Client: The target is the STAS domain-containing protein from Methylocystis: MKLEIAELDHGVLEILLSGRLDVDGALEIDEDFKNAVAGKRHVVVDLSNVDYLASLGIRTLVLGAKTASNIGGKLVVLAPQRNVEKVLRESNIDTLIPIIRDVAEVDLVFGL

The starting nanobody, numbered sequentially, is: EVQLVESGGGLVQAGGSLRLSCVASGILVSKRDMAWYRQPPGNERDWVATIVDGFKIYADSVKGRFTVSRDNAKNTLYLQMNSLEPEDTATYYCWDENLQIWGQGTLVTVSS

Backbone model:
């Protein structure tokens, strides 16, 4: 599991995840993910290169979303693969974490 | 000062049930992202369950058998453990996801 950080327009944090977000993958990035989200109001987690999502990975995303929400912000996921999107929706995580398909939606979802 | 105090551990036969309690002071459990971890003898601490607002997320090894919940009036986090197996033998710890503090642990031993 690899984590990369970028900044999009309007100070939006982009976190790109690559690999499997399983037990081992979530543990590998846990501290870096927490640190990246800390203090950020607008967070996009790009899941386009994530091919598997397990329960500990769901925990990672939910905690990140709560961190952003606590300071009046929002965390969204971008372009999850079909199997990953299915897991997110079946877990009702999409009620807390909006799912967008294209980077062009970023400004609209954050009201920028 | 924040303290987490686990209790309710003990010896139980396989197939049995046990409810663990984590009484908090210095924080309101209703406002916290909380978790249960366990440390089997001679092994590392493993994640068991996390509760964030209304979301409850479980490790695959305990899904359908364990339930995390809160009692806000008693400021207590619970772990209901059903259909216990010898592999569930461990010291169980309460954890605050944001303050990153542990309780002292409570030992659960499941005999065959």
């Amino acid at each position: 599991m690899k984590l990369e950080i970028a900044e999009l327009d309007h100070g939006v944090l982009e976190i790109l995840l690559s690999g499997r977000l399983d037990v081992d993958g979530a543990l590998e990035i846990d501290e870096d993910f927490k640190n990246a989200v800390a203090g950020k109001r607008h967070v996009v987690v790009d899941l386009s290169n994530v091919d598997y999502l397990a329960s500990l990975g769901i925990r990672t995303l939910v905690l990140g979303a709560k961190t952003a929400s606590n300071i009046g912000g929002k965390l969204v996921v971008l372009a999850p693969q079909r199997n990953v999107e299915k897991v997110l929706r079946e877990s009702n995580i999409d009620t807390l974490i909006p799912i967008i398909r294209d980077v062009a939606e970023v400004d609209l979802v954050f009201g920028l | 000062e924040v303290q987490l105090v686990e209790s309710g551990g003990g010896l139980v036969q396989a197939g049995g049930s046990l409810r663990l309690s984590c009484v908090a002071s210095g924080i309101l459990v209703s406002k916290r992202d909380m978790a249960w971890y366990r440390q089997p003898p001679g092994n590392e601490r493993d994640w068991v369950a996390t509760i964030v607002d209304g979301f409850k997320i479980y490790a695959d090894s305990v899904k359908g058998r364990f339930t995390v919940s809160r009692d806000n009036a008693k400021n207590t986090l619970y772990l209901q453990m059903n259909s216990l197996e010898p592999e569930d033998t461990a010291t169980y710890y309460c954890w605050d996801e944001n303050l990153q503090i542990w309780g002292q642990g409570t030992l659960v031993t499941v005999s065959s």

Consultant: All structures and outcomes here are computational predictions, not measurements.

Client: What happens with serine in place of Thr50, alanine in place of Asp53 and arginine in place of Tyr58, all in the binder's CDR2?

Consultant: Computed binding goes down. Thr50 rested against target Arg59, Asp53 formed a salt bridge with target Lys66, and Tyr58 made a backbone hydrogen bond to target Ser55. In a shifted pose, Ser50 bonds to Ser55, but Ala53 and Arg58 only graze the target. The lost polar links may explain the drop.

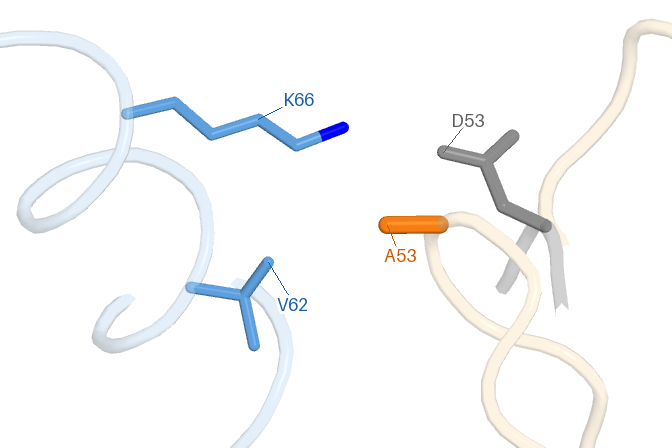
Alanine in place of Asp53, with the poses overlaid, showing the old side chain in gray, the new in orange and target Val62 and Lys66 in blue. In every panel, a dashed line is a polar contact in that particular model; the text follows the consensus of the predictions, so the two can differ.

Client: Phenylalanine in place of Val29 in CDR1, with leucine in place of Tyr58?

Consultant: Computed binding is essentially unchanged, so the starting design stays. Position 29 has no lasting target contact either way. Leu58 keeps the bond to target Ser55, as a backbone interaction needs no aromatic ring.

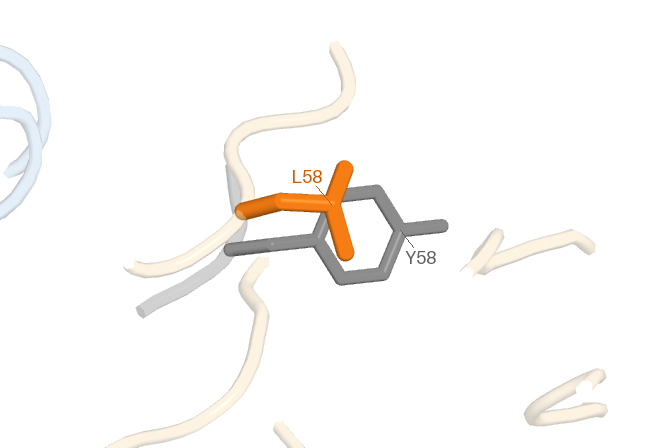
Leucine in place of Tyr58, with no target residue close enough to draw.

Client: Tyrosine in place of Phe55 in CDR2, and aspartate in place of Glu97 in CDR3?

Consultant: This variant underperforms badly in silico and cannot be placed reliably. Phe55 lay against target Ile93 and Leu96, while Glu97 paired with target Arg59 and touched Leu63. Aspartate keeps the charge but may be too short.

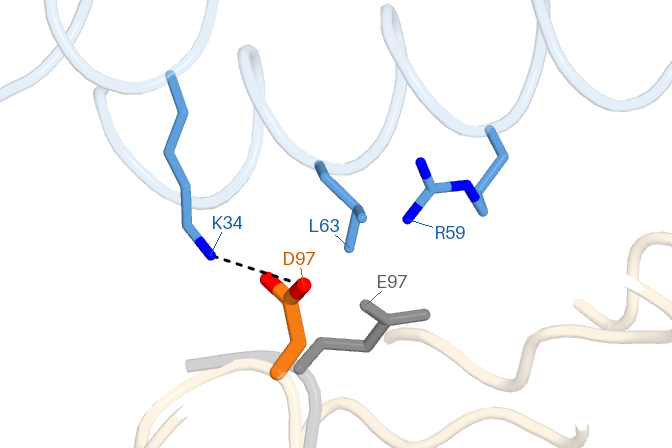
Aspartate in place of Glu97, with target Lys34, Arg59 and Leu63.

Client: Asparagine in place of Asp53, methionine in place of Phe55 and arginine in place of Glu97?

Consultant: These are predicted to impair binding severely, leaving the pose uncertain. The acids that paired with target Lys66 and Arg59 are gone, as is the ring, and Arg97 could repel Arg59.

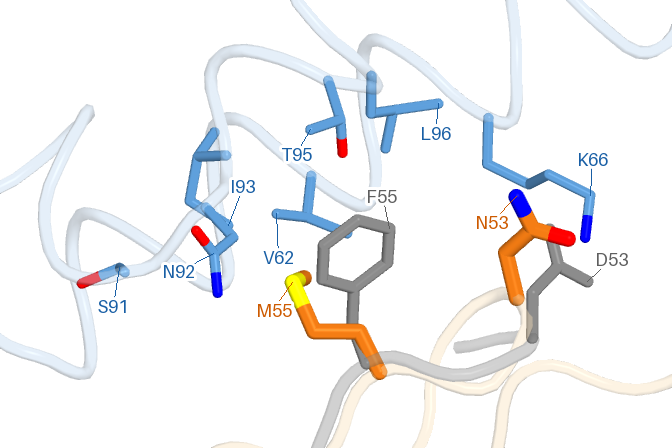
Methionine in place of Phe55 and asparagine in place of Asp53, overlaid on the earlier pose with target Lys66, Ile93 and Leu96.

Client: Within CDR2, glutamine in place of Thr50, glutamate in place of Ile57 and lysine in place of Tyr58?

Consultant: Computed binding falls sharply, with no dependable pose. Ile57 nestled among the target's helical residues Ser55, Ile58, Arg59 and Val62. Burying a charge there is probably costly, though the other mutations may contribute.

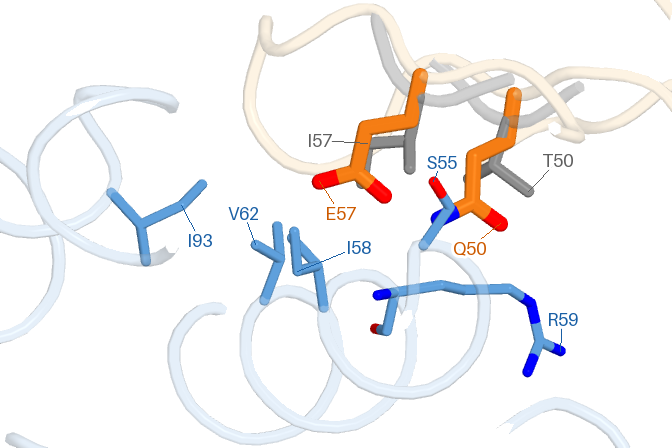
Glutamate in place of Ile57 and glutamine in place of Thr50, overlaid on the earlier pose with target Ile58, Arg59 and Val62.

Client: Tyrosine in place of Phe55, with leucine in place of Tyr58?

Consultant: The pair outperforms in silico and becomes the best design so far. Where Phe55 touched target Ile93 and Leu96, Tyr55 meets Val62 and Leu96 and adds a hydrogen bond to the Ser91 backbone. Leu58 keeps its backbone bond, so the new hydroxyl plausibly helps. This also points to Asp97 as the problem in the earlier Tyr55 variant.

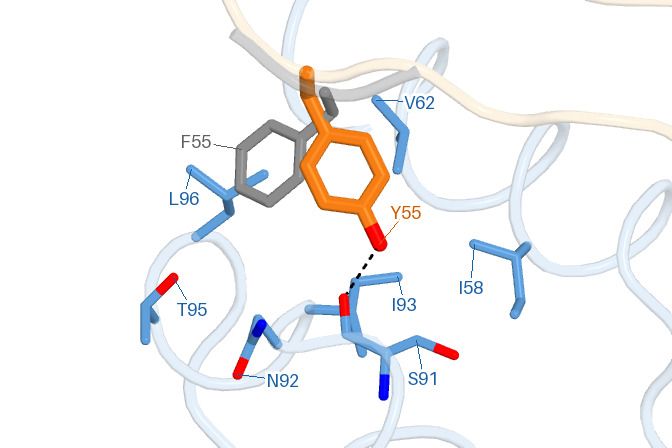
Tyrosine in place of Phe55, with target Val62, Ser91 and Leu96.

Client: Lysine in place of Ile57 and leucine in place of Glu97?

Consultant: A large loss of binding is predicted, and no clear pose emerges. Lysine brings positive charge to Ile57's mostly hydrophobic site beside target Arg59, and leucine cannot form Glu97's salt bridge. Either could be responsible.

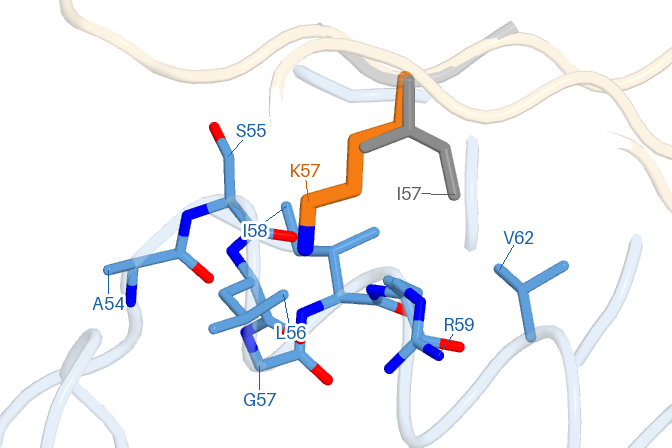
Lysine in place of Ile57, overlaid on the earlier pose with target Ile58, Arg59 and Val62.

Client: Threonine in place of Lys56 in CDR2, and lysine in place of Gln100 in CDR3?

Consultant: Computed binding goes up, and both are carried forward. Gln100 only brushed target Lys34, and neither Lys56 nor the new residues hold a persistent contact, so the contacts don't explain the gain.

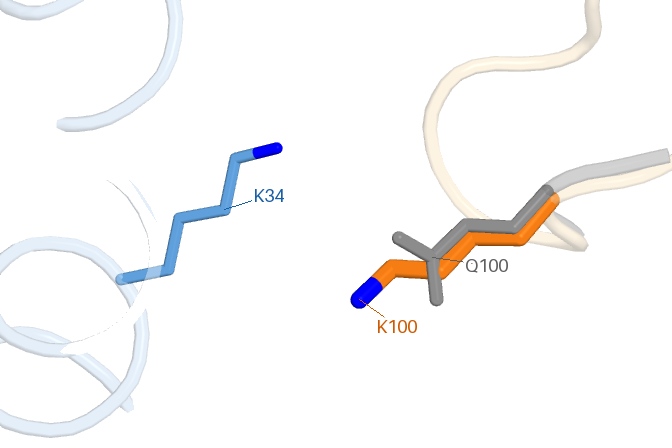
Lysine in place of Gln100, with target Lys34.

Client: Lysine in place of Tyr55, threonine in place of Ile57 and proline in place of Leu58?

Consultant: The variant underperforms heavily in silico, without a trustworthy pose. It removes the ring beside target Leu96 and makes position 57 smaller and more polar. Proline might also disturb the backbone bond to target Ser55.

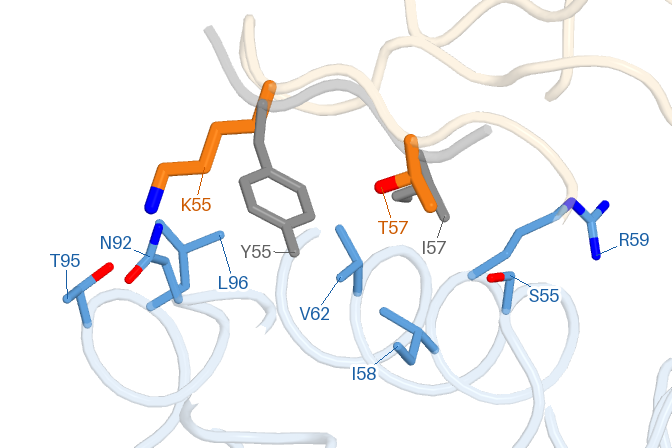
Lysine in place of Tyr55 and threonine in place of Ile57, overlaid on the earlier pose with target Ile58, Val62 and Leu96.

Client: In CDR1, leucine in place of Val29 and glutamate in place of Arg32?

Consultant: They are predicted to improve binding, and both join the best design so far. Neither position touches the target consistently, before or after. Extra negative charge might suit a site bearing Arg59 and Lys66, but no contact shows that.

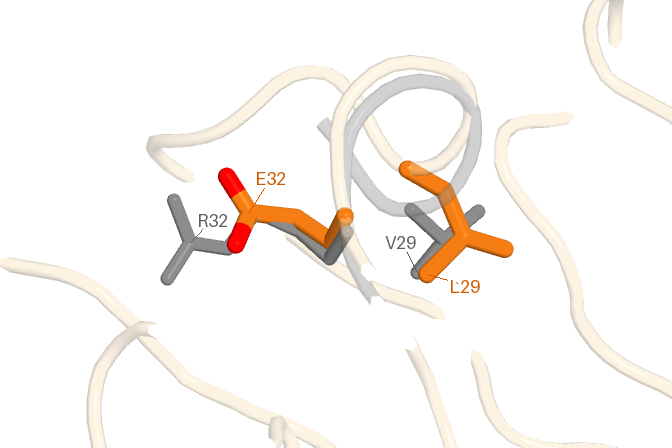
Leucine in place of Val29 and glutamate in place of Arg32, with no target residue close enough to draw.

Client: Serine in place of Lys31 and asparagine in place of Asp33 in CDR1, plus lysine in place of Gly54 in CDR2?

Consultant: Computed binding drops. Asp33 formed a salt bridge with target Lys66, whereas Asn33 leans on Leu63. Positions 31 and 54 remain without stable contacts. Binder Ile57 and Glu97 also lose their hold on target Arg59, which may matter.

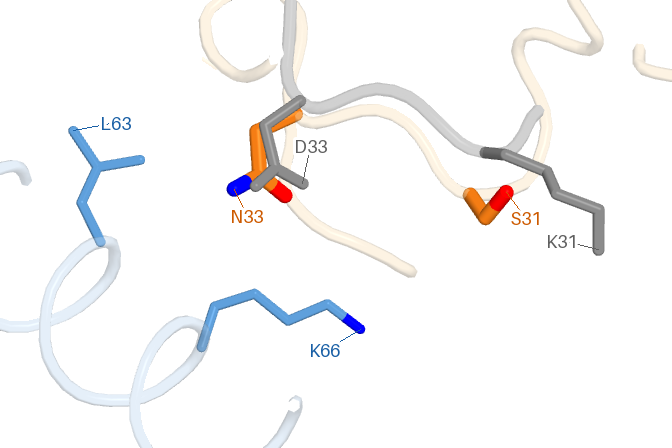
Asparagine in place of Asp33 and serine in place of Lys31, with target Leu63 and Lys66.

Client: Isoleucine in place of Thr50, valine in place of Ile57 and leucine in place of Glu97?

Consultant: This underperforms by a wide margin in silico, and its placement is unresolved. All three original residues contacted target Arg59. Leucine removes the countercharge and valine may underfill Ile57's site, so hydrophobicity alone seems insufficient.

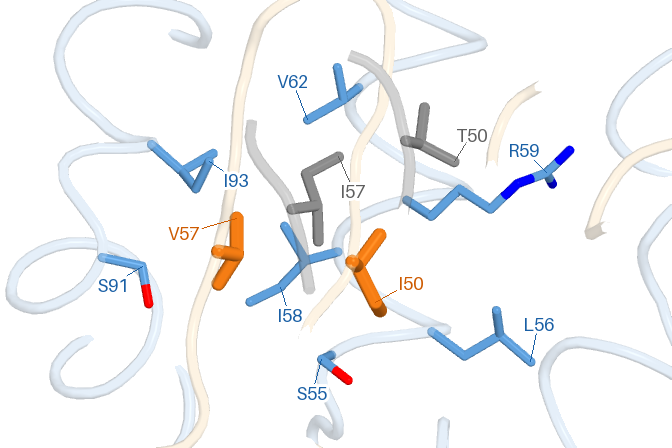
Valine in place of Ile57 and isoleucine in place of Thr50, with target Ile58, Arg59 and Val62.

Client: Asparagine in place of Asp33, with aspartate in place of Asn98 and arginine in place of Leu99 in CDR3?

Consultant: The variant outperforms in silico, and all three are kept. Asn33 again trades the target Lys66 salt bridge for contact with Leu63, but now Glu97 stays paired with target Arg59. Positions 98 and 99 have no regular contacts, old or new. Binder Tyr37 loses a hydrogen bond to Arg59, while binder Lys100 no longer sits near target Lys34, possibly easing repulsion. No single mutation can be credited.

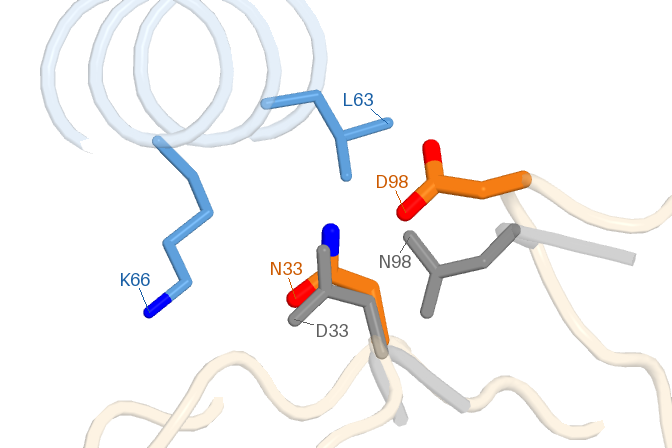
Asparagine in place of Asp33 and aspartate in place of Asn98, with target Leu63 and Lys66.

Client: Alanine in place of Tyr55 and glycine in place of Glu97?

Consultant: Computed binding plunges, and the pose becomes unreliable. These tiny residues presumably can replace neither the ring's packing and hydrogen bond to target Ser91 nor the salt bridge to target Arg59.

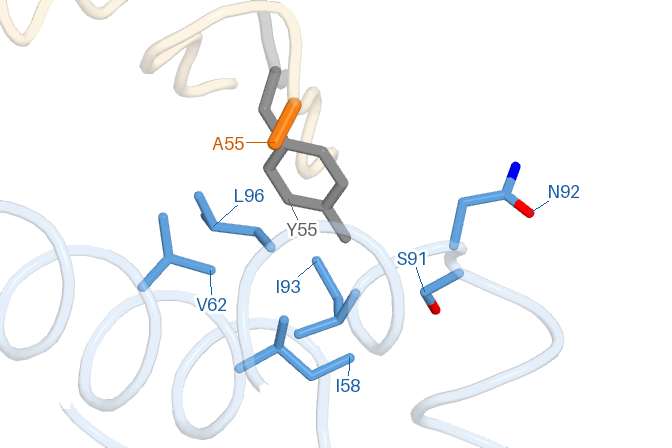
Alanine in place of Tyr55, with target Val62, Ser91 and Leu96.

Client: In CDR2, aspartate in place of Thr50 and glutamine in place of Val52?

Consultant: The pair is predicted to impair binding greatly, with no settled pose. Thr50 sat against target Arg59, and Val52 against target Val62 and Lys66. Despite the chance of a charge pair with Arg59, these spots may need compact, less polar side chains.

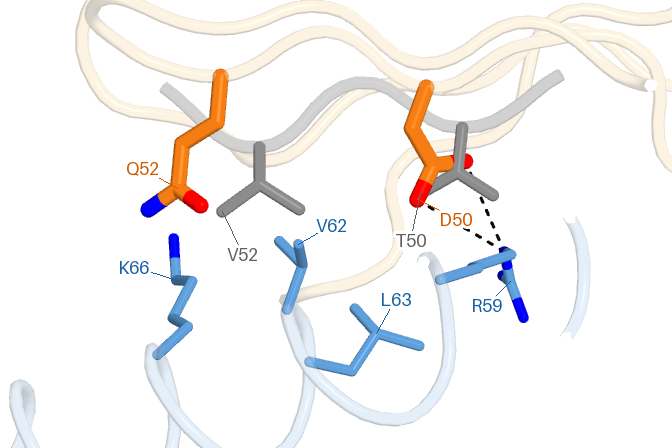
Glutamine in place of Val52 and aspartate in place of Thr50, with target Arg59, Val62 and Lys66.

Client: Phenylalanine in place of Asn33 and isoleucine in place of Tyr55?

Consultant: Computed binding goes down steeply, and the nanobody docks differently. Position 33 moves from target Leu63 to Ser55, Ile58 and Ile93. Ile55 meets target Val62, Leu63 and Lys66, giving up Leu96 and the bond to Ser91. The new hydrophobic contacts apparently don't compensate.

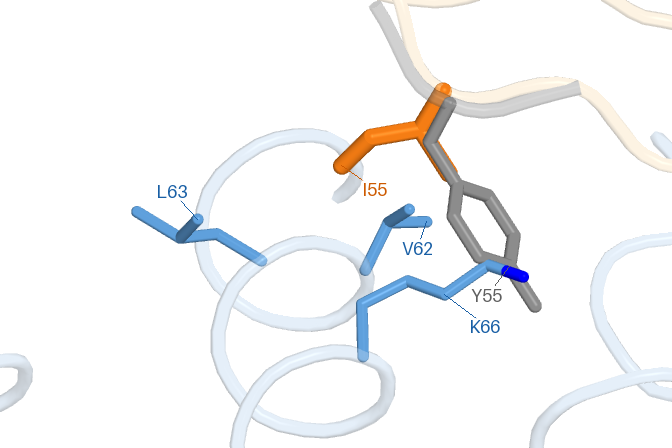
Isoleucine in place of Tyr55, with the poses overlaid, beside target Val62, Leu63 and Lys66.

Client: Aspartate in place of Tyr55 and phenylalanine in place of Ile57?

Consultant: It underperforms markedly in silico, with no credible pose. Aspartate puts charge where the ring met target Val62 and Leu96, and phenylalanine may be too bulky for Ile57's site by target Ile58.

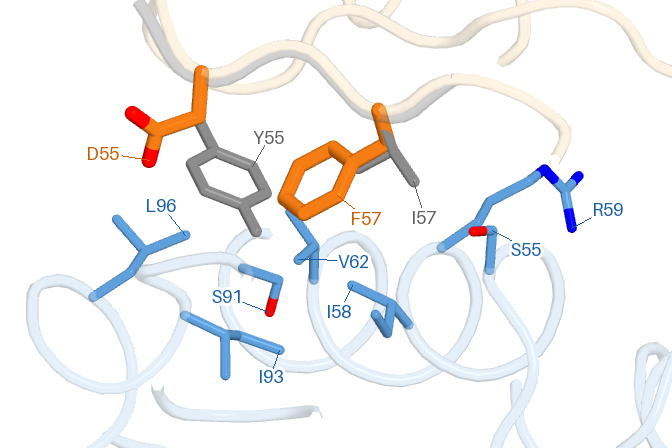
Phenylalanine in place of Ile57 and aspartate in place of Tyr55, overlaid on the earlier pose with target Ile58, Val62 and Leu96.

Client: Which design is best overall?

Consultant: The one with Leu29, Glu32, Asn33, Tyr55, Thr56, Leu58, Asp98, Arg99 and Lys100, which has a confidently modelled interface and far outperforms the start in silico: EVQLVESGGGLVQAGGSLRLSCVASGILLSKENMAWYRQPPGNERDWVATIVDGYTILADSVKGRFTVSRDNAKNTLYLQMNSLEPEDTATYYCWDEDRKIWGQGTLVTVSS

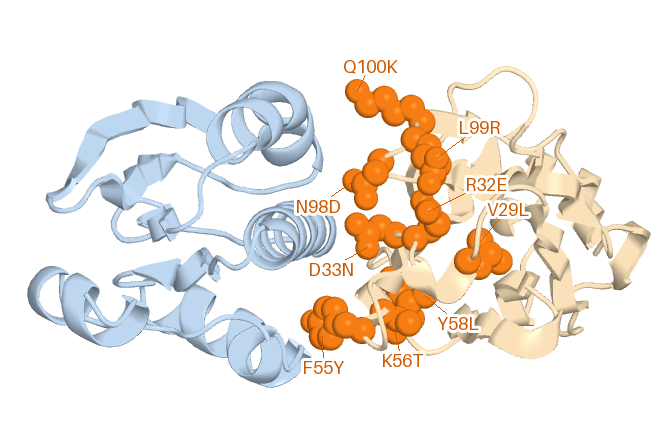
The final complex, with the target pale blue, the binder pale orange and side chains that differ from the start as orange spheres.

Client: What does this target want from a binder?

Consultant: The predictions favor a CDR2 that covers the target's hydrophobic patch: Tyr55 against Val62 and Leu96 with a hydrogen bond to Ser91, Ile57 against Ile58 and Val62, and compact Thr50 and Val52 alongside. They favor acids facing the target's positive charges, Glu97 for Arg59 and Asp53 for Lys66. Framework Trp47 lies against target Ser55, Leu56 and Arg59, while binder Asp60, Lys63 and the backbone of position 58 hydrogen-bond to that serine. Position 58 accepts tyrosine or leucine, and position 33 aspartate or asparagine.

They disfavor losing the aromatic ring at 55 or replacing Thr50, Ile57 or Glu97, even conservatively. Those mutations always came with others, so their individual costs remain uncertain.